# Side-chain edits in a minibinder against an anti-sigma factor antagonist

## The starting design and its site

The starting design is a 63-residue minibinder that lays its second helix against a largely helical surface of an anti-sigma factor antagonist from Actinomycetes. All structures and binding effects described here come from computation, not from measurement.

Target sequence: MQESWDGGPESDLGGGPGPADEQLVRIETARRAYSAGMALVVTVTGEIDLLTIDRLRAAVAAGFEDLRDGEILVIDLTPVTFMDSRGLQALVDATQAAQQQREPLRIVVDHTRPVVRPIQVTGLDNVLALFNTVEDAVHAPL

Starting design: NPPPGYYYTKEELDKLSKKKDELEKQMKEWEKSKEFKEKFEEYKANFDIFKNYVEKQIKLYNQ

Predicted starting complex, target first:
């Protein structure tokens, strides 16, 4: 079988289109145990912008679908280095959807990073449930 | 305590609406400032997200 060899002279090392080739973001989902209980943690590393926003939206939706009884969903944005207004809109949309189910979306940010100031000065910290650490997010009362 | 099917009490929604109005005034002052011109468009986009959220909550409450 020589199908990969017919891809042309410059394409056999994954040169075709693929999510890894076009993505400036990595999203990992893992269950973690904390003293207050189990959490499903969606960790986002890199940049949230037009090119990556659909993956963020999908990961949050999948997180809610994958929750077990007694688990909470936490979106950990600590490793995010850049986020534009499209990313913020996605977080607000997800927060509003979660509010309708009374399952608050808990979002972790490193408050020392520049991505946080546009959230704070524009009022979005009144909408988003922001925490300093995943542990704080897990322990917060519902 | 919010009414069934709503996330906010009336009092909470009024406070949120007041915060939106205060920030809208601040955004207008920043729009006039040459010092913040380059940052204004980013902040405006983010503030519009907040404003639209608050206005949607008010509509839902008044249905």
């Amino acid at each position: 079988m020589q199908e990969s060899w017919d891809g042309g002279p410059e394409s056999d090392l994954g040169g075709g289109p693929g999510p890894a080739d076009e993505q400036l973001v990595r999203i990992e989902t893992a269950r973690r145990a904390y003293s207050a209980g189990m959490a499903l943690v969606v960790t986002v590393t890199g940049e949230i912008d037009l090119l990556t926003i659909d993956r963020l939206r999908a990961a949050v939706a999948a997180g809610f679908e994958d929750l077990r009884d007694g688990e909470i969903l936490v979106i950990d944005l600590t490793p995010v280095t850049f986020m534009d207004s499209r990313g913020l809109q996605a977080l607000v949309d997800a927060t509003q959807a979660a509010q309708q189910q009374r399952e608050p979306l808990r979002i972790v940010v490193d408050h020392t990073r520049p991505v946080v100031r546009p959230i704070q000065v524009t009022g979005l910290d009144n909408v988003l449930a922001l925490f300093n650490t995943v542990e704080d997010a897990v322990h917060a009362p519902l | 305590n919010p009414p069934p099917g709503y996330y906010y009490t009336k009092e909470e929604l009024d406070k949120l609406s007041k915060k939106k109005d205060e920030l809208e005034k601040q955004m207008k002052e920043w729009e006039k400032s040459k010092e913040f011109k380059e940052k204004f468009e980013e902040y405006k986009a983010n503030f519009d997200i907040f404003k639209n959220y608050v206005e949607k909550q008010i509509k839902l409450y008044n249905q």

Along helix 2 of the binder, Y43 rests on target P118, V121 and T122, and N46 meets target L88 and T122. Binder I49 sits among target S85, L88, Q89, V92 and L124, while F50 covers target G123, L124, N126 and V127. Binder Y53 lies against target V92, Q96 and V127 and hydrogen-bonds to Q99. In the binder's N-terminal loop, Y6 makes a backbone hydrogen bond to target R102, and Y7 touches target Q99.

Each candidate is made from, and compared with, the parent sequence, meaning the best design so far.

## Helix 2 and the surface around target T122

The first candidate is F47W + F50A. Binder F47 only grazes target T122, whereas F50 covers target G123, L124, N126 and V127. Predicted binding is much weaker, and the binder cannot be placed reliably on the target. Alanine may leave a nonpolar patch uncovered, and tryptophan may crowd its surroundings, but the two effects cannot be separated.

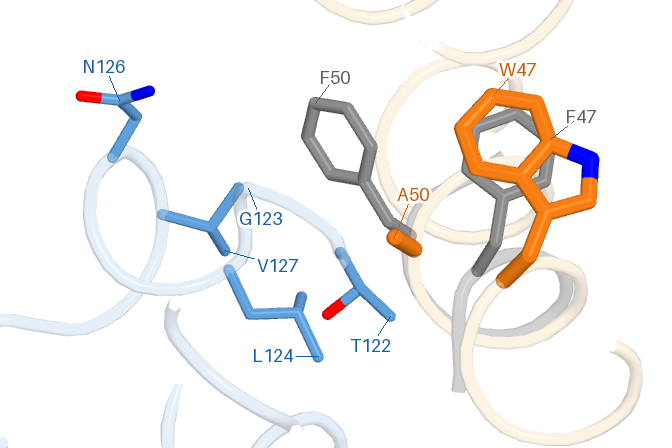
F47W + F50A beside target T122, G123, L124, N126 and V127, with old side chains in gray, new ones in orange and target residues in blue. Only one of the repeated predictions is pictured each time, with dashes for its possible hydrogen bonds; the text goes by what most predictions agree on, which may be fewer bonds.

Y43I + I49Q changes the tyrosine lying on target P118, V121 and T122 and the isoleucine set among target L88, V92 and L124. This candidate is expected to be a far weaker binder than the parent sequence. No dependable pose emerges. A polar amide probably suits the greasy surroundings of position 49 poorly, though losing the ring at 43 could also be responsible.

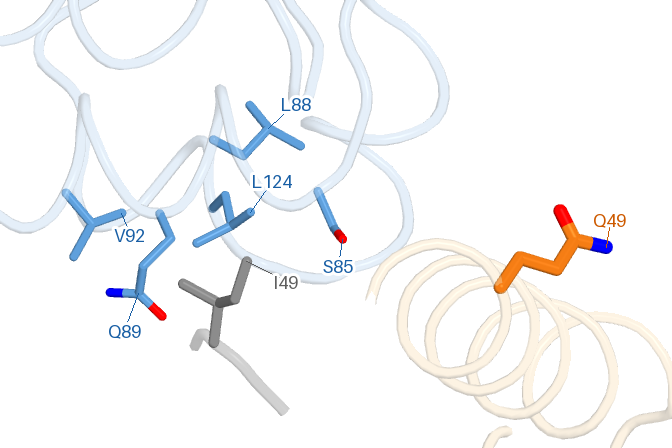
I49Q, with the variant overlaid on the earlier design's pose, among target S85, L88, Q89, V92 and L124.

N46A shortens a binder side chain that touches target L88 and T122. The edit is predicted to improve binding and enters the parent sequence. A46 keeps only the T122 contact, but binder L23 and F47 now settle on target T122, and binder W30 on target V121. Meanwhile, binder Y43 loses target T122, and F50 loses target N126. Removing the amide may let both binder helices fit this surface better.

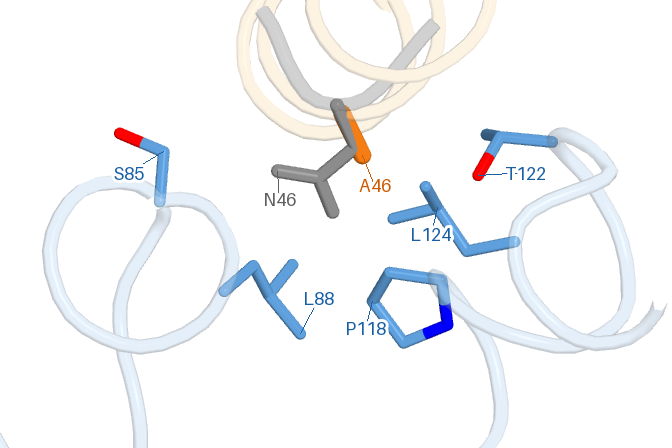
N46A with target S85, L88, P118, T122 and L124.

E41P places a proline in helix 2, where the glutamate has no consistent contact with the target. Computed binding goes up, and the edit is carried forward alongside N46A. P41 makes no lasting contact either, so the interface does not explain the gain. Proline restricts the backbone and usually disturbs a helix, which makes an effect on the binder's own shape possible.

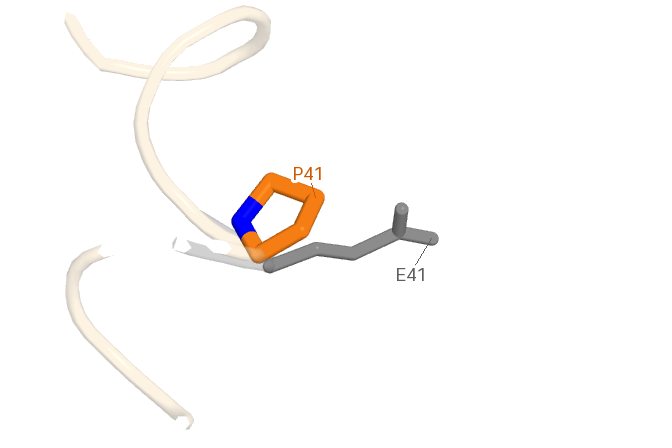
E41P on the binder, with no target residue near enough to be drawn.

L23F + A46S alters a residue on each binder helix, both in contact with target T122. Predicted binding is essentially unchanged, and the parent sequence stays. F23 spreads across target V121, T122 and G123, S46 remains on T122, and binder K19 and F50 pick up target N126. Either the wider coverage adds little or the two edits offset each other.

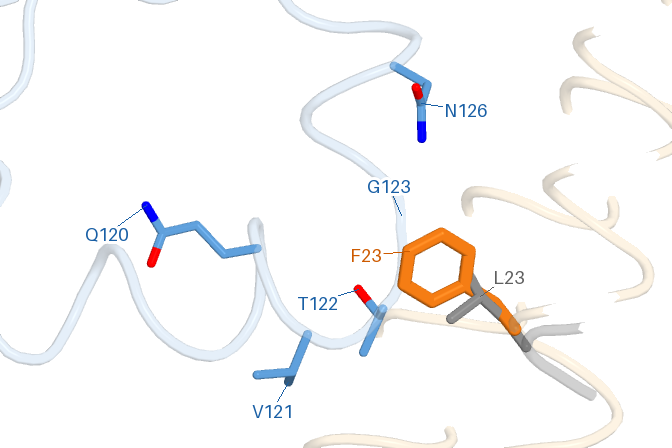
L23F near target Q120, V121, T122, G123 and N126.

## Helix 2 and its flanks, from target S85 to V127

F50L replaces the ring lying over target G123, L124 and V127 with a smaller aliphatic group. It is predicted to diminish binding and is not kept. L50 reaches only L124, and a new hydrogen bond from binder K19 to target N126 does not make up the difference. Nonpolar character alone seems insufficient here, since the patch appears to need the breadth of the ring.

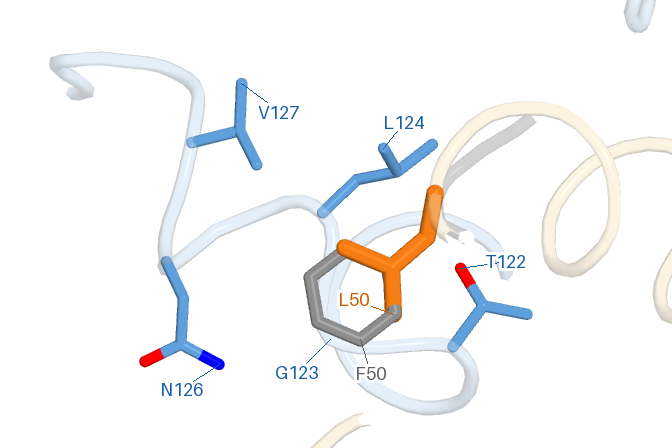
F50L against target T122, G123, L124, N126 and V127.

A45K lengthens a binder residue that just brushes target S85. Computed binding holds level, so alanine stays. The lysine makes fuller contact with S85, while binder E42 loses its contact with target P118. This position probably lies at the rim, where a charged side chain can stay solvated and contribute little.

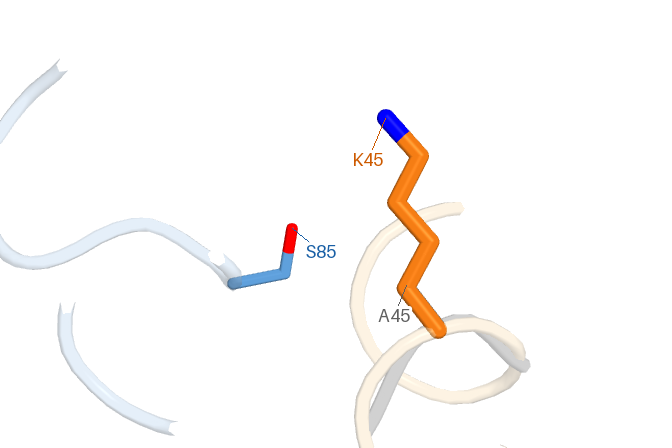
A45K next to target S85.

Y53I exchanges the tyrosine that lies on target V92, Q96 and V127 and hydrogen-bonds to Q99. The candidate is expected to be a weaker binder and is set aside. I53 still touches the valines but loses Q96 and Q99. Elsewhere, binder Y7 gains target Q96 and Q100, and A46 gains target P118. The short, branched side chain apparently cannot span the surface that the ring covers.

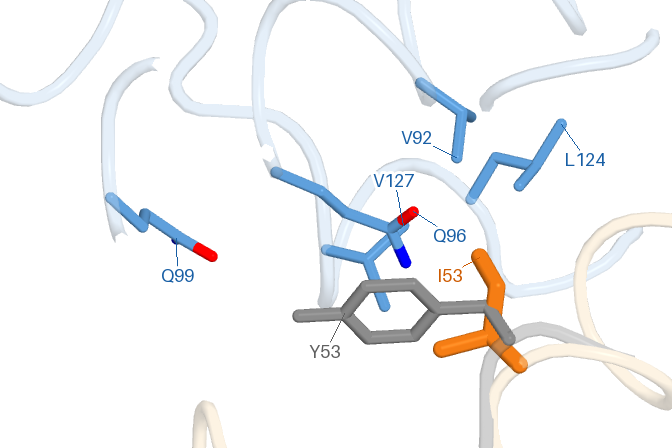
Y53I with target V92, Q96, Q99, L124 and V127.

In helix 1, K19H edits a lysine that has only glancing contact with target N126. Predicted binding stays about the same, and the edit is not adopted. The histidine does hydrogen-bond to N126. An exposed bond of this kind may be worth little more than the bonds to water that it replaces.

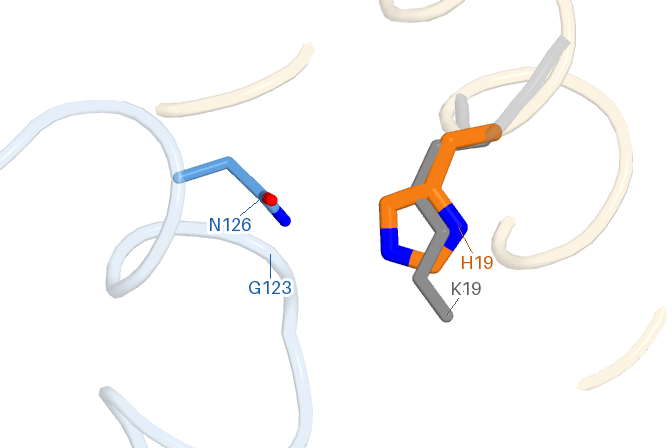
K19H beside target G123 and N126.

A46N + Y53F restores asparagine in place of the alanine on target T122 and removes the hydroxyl from the tyrosine that bonds to target Q99. Computed binding shows no clear change, leaving the parent sequence as it is. N46 touches T122, and F53 retains target V92, Q96 and V127. Binder Y8 now hydrogen-bonds to Q99, while Y43 gains target T122 and loses R117. Given the earlier benefit of N46A, the two edits may cancel, or alanine may matter less in this background.

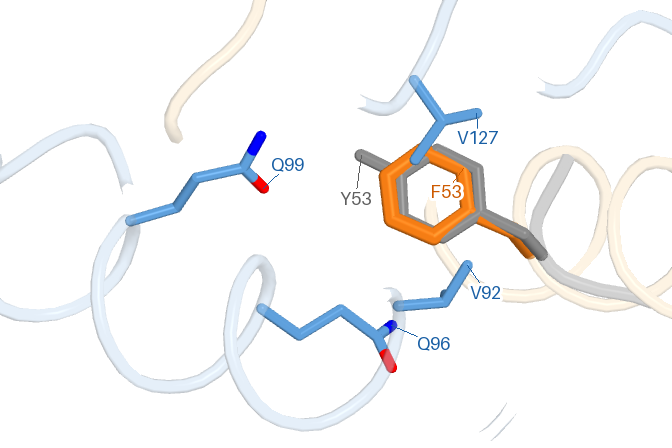
Y53F with target V92, Q96, Q99 and V127.

## Around target T122 and R102

F47M puts a flexible side chain in place of the ring that rests on target T122 in the parent sequence. The edit is predicted to impair binding, and phenylalanine is retained. M47 also touches T122, so the contacts offer no explanation. The rigid ring may help to brace neighboring binder side chains.

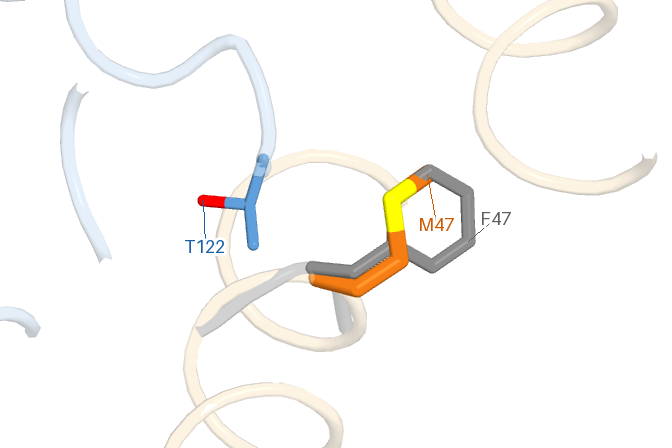
F47M next to target T122.

A46M extends the small binder side chain facing target T122. Predicted binding is comparable to that of the parent sequence, which is kept. Methionine reaches target S85, L88, P118, T122 and L124. Binder E42 trades its contact with target P118 for a hydrogen bond to the S85 backbone, F50 regains target N126, and Y43 loses target R117. The extra packing may be balanced by these rearrangements and by the cost of ordering a flexible chain.

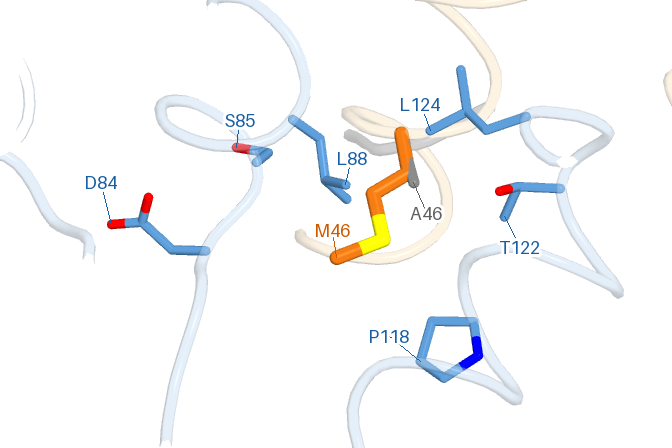
A46M among target D84, S85, L88, P118, T122 and L124.

Near the binder's N terminus, P2W replaces a proline that scarcely reaches target R102. Computed binding is little changed, and proline stays. The tryptophan lies against R102, a common pairing for an aromatic ring, but the end of the loop may be too mobile to profit from it.

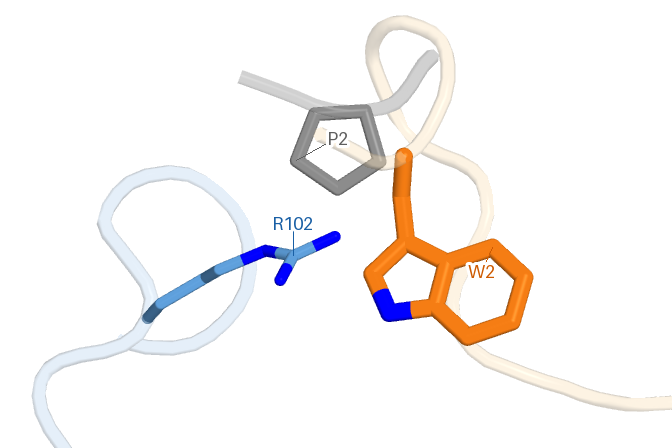
P2W beside target R102.

A46V adds a branch to the alanine that touches target T122. The candidate is expected to bind about as well as the parent sequence and does not replace it. V46 contacts target L88, P118, T122 and L124, while binder Y43 gains T122 and E42 loses P118. As with methionine, the site accepts a larger nonpolar group without any evident reward for filling the space.

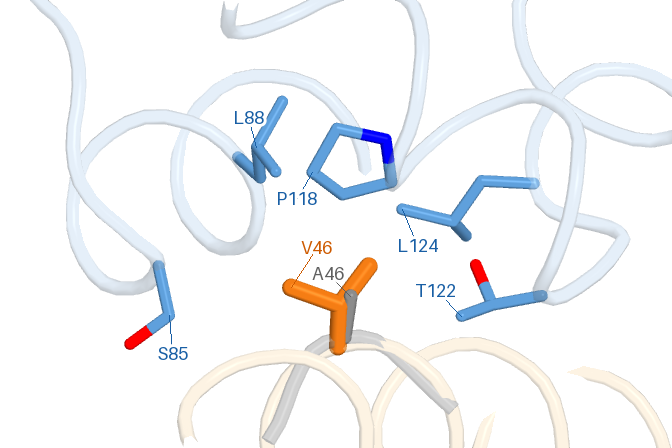
A46V with target S85, L88, P118, T122 and L124.

## The N-terminal loop and the aromatic face of helix 2

Y6S + Y53F changes two binder tyrosines. In the current parent sequence, Y6 has no persistent target contact, while Y53 lies on target V92, Q96 and V127 and bonds to Q99. The pair is predicted to boost binding, and both edits are carried forward. S6 makes the backbone hydrogen bond to target R102 that Y6 makes in the starting design, and F53 preserves the ring's packing. Binder Y8 leans on target Q99 and hydrogen-bonds to it, and K56 meets target Q96. A smaller residue at 6 may help the loop settle as Y8 takes over Q99, although neither edit is tested alone.

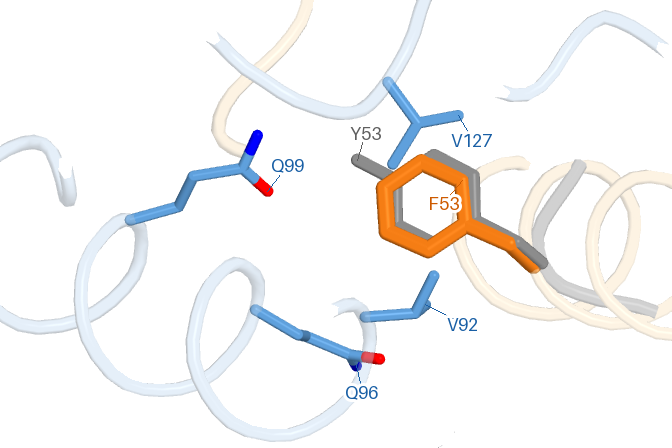
Y53F facing target V92, Q96, Q99 and V127.

F53E puts a carboxylate where the ring covers target V92, Q96 and V127. Computed binding goes down, and F53 remains. The glutamate touches V92 and Q96 and hydrogen-bonds to the latter, but gives up V127. Binder Y8 loses its hold on target Q99, while L16 gains target N126. The new polar bond probably cannot repay the lost ring packing and the cost of placing a charge beside valine.

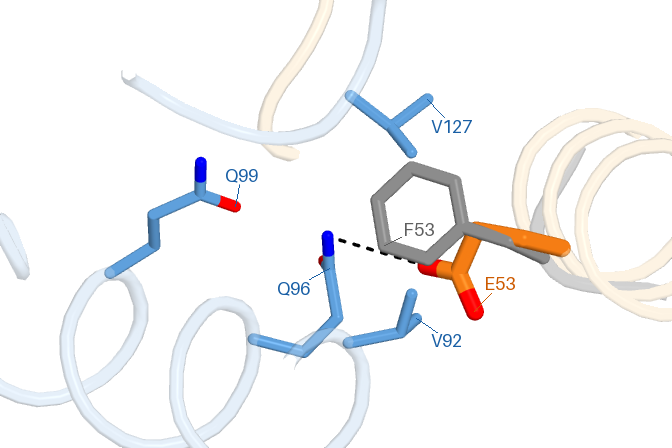
F53E with target V92, Q96, Q99 and V127.

Y7N + F50S substitutes smaller polar residues for the tyrosine on target Q99 and the phenylalanine on target G123, L124 and V127. Predicted binding is far weaker, and neither edit is kept. N7 still touches Q99. S50 hydrogen-bonds to the backbone of target T122 and touches L124, but leaves G123 and V127. Losing the ring at 50 is a likely cause, in line with F50L, though Y7N may contribute.

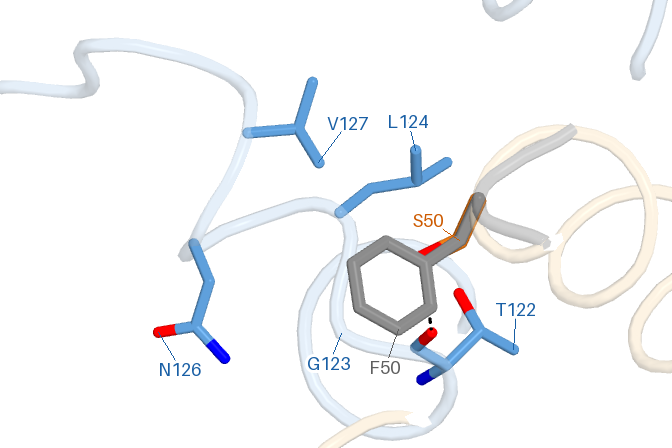
F50S near target T122, G123, L124, N126 and V127.

F47W + F53M enlarges the ring on target T122 and replaces the ring on target V92, Q96 and V127 with a flexible chain. Computed binding goes down sharply, so the parent sequence stands. W47 stays on T122, while M53 loses V92. Binder Y8 loses its hydrogen bond to target Q99, I49 leaves target S85, and K56 leaves target Q96. In exchange, binder Y7 reaches target Q96 and Q100, and E12 forms a salt bridge with target R102. Such scattered changes suggest a less favorable seating of the binder, which cannot be assigned to either edit alone.

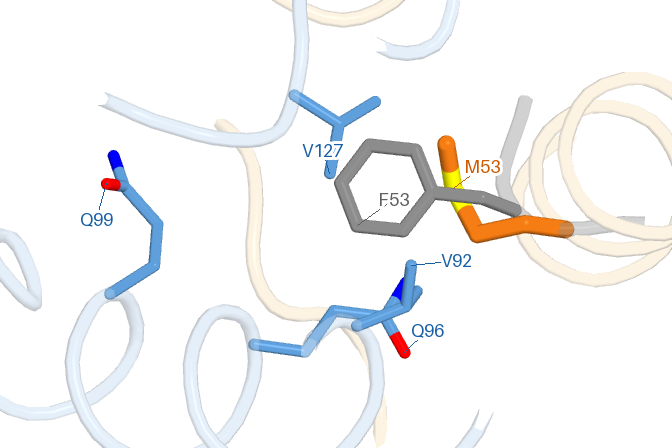
F53M against target V92, Q96, Q99 and V127.

## The whole interface

The best design overall carries Y6S + E41P + N46A + Y53F. It is expected to be a much stronger binder than the starting design, and its interface is modelled with confidence.

Final design: NPPPGSYYTKEELDKLSKKKDELEKQMKEWEKSKEFKEKFPEYKAAFDIFKNFVEKQIKLYNQ

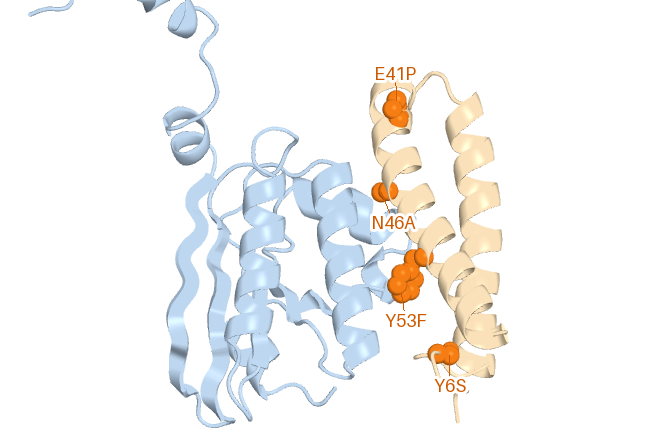
The final complex, with the target in pale blue, the binder in pale orange and the side chains that differ from the start as orange spheres.

The predictions favor a nonpolar helical face over the target surface formed by L88, V92, L124 and V127. On the binder, this means phenylalanine at 50 to span target G123, L124 and V127, an aromatic ring at 53 across target V92, Q96 and V127, and phenylalanine at 47 beside target T122. Binder I49, set among target L88, V92 and L124, and Y43, on target P118 and V121, also appear worth keeping, although they are only edited together. The hydroxyl at 53 seems dispensable when the binder's loop engages target Q99 through Y8, with S6 bonding to target R102 in the best design.

At binder position 46, alanine is sufficient, and larger nonpolar side chains add contacts without improving predicted binding. Proline at 41 is favored for reasons the contacts do not reveal, whereas extra rim contacts from positions 2, 19 and 45 bring no clear gain. The predictions argue against replacing the rings at 47, 50 and 53 with aliphatic side chains, and against trading the central nonpolar packing for polar or charged groups, even when those groups form a new hydrogen bond.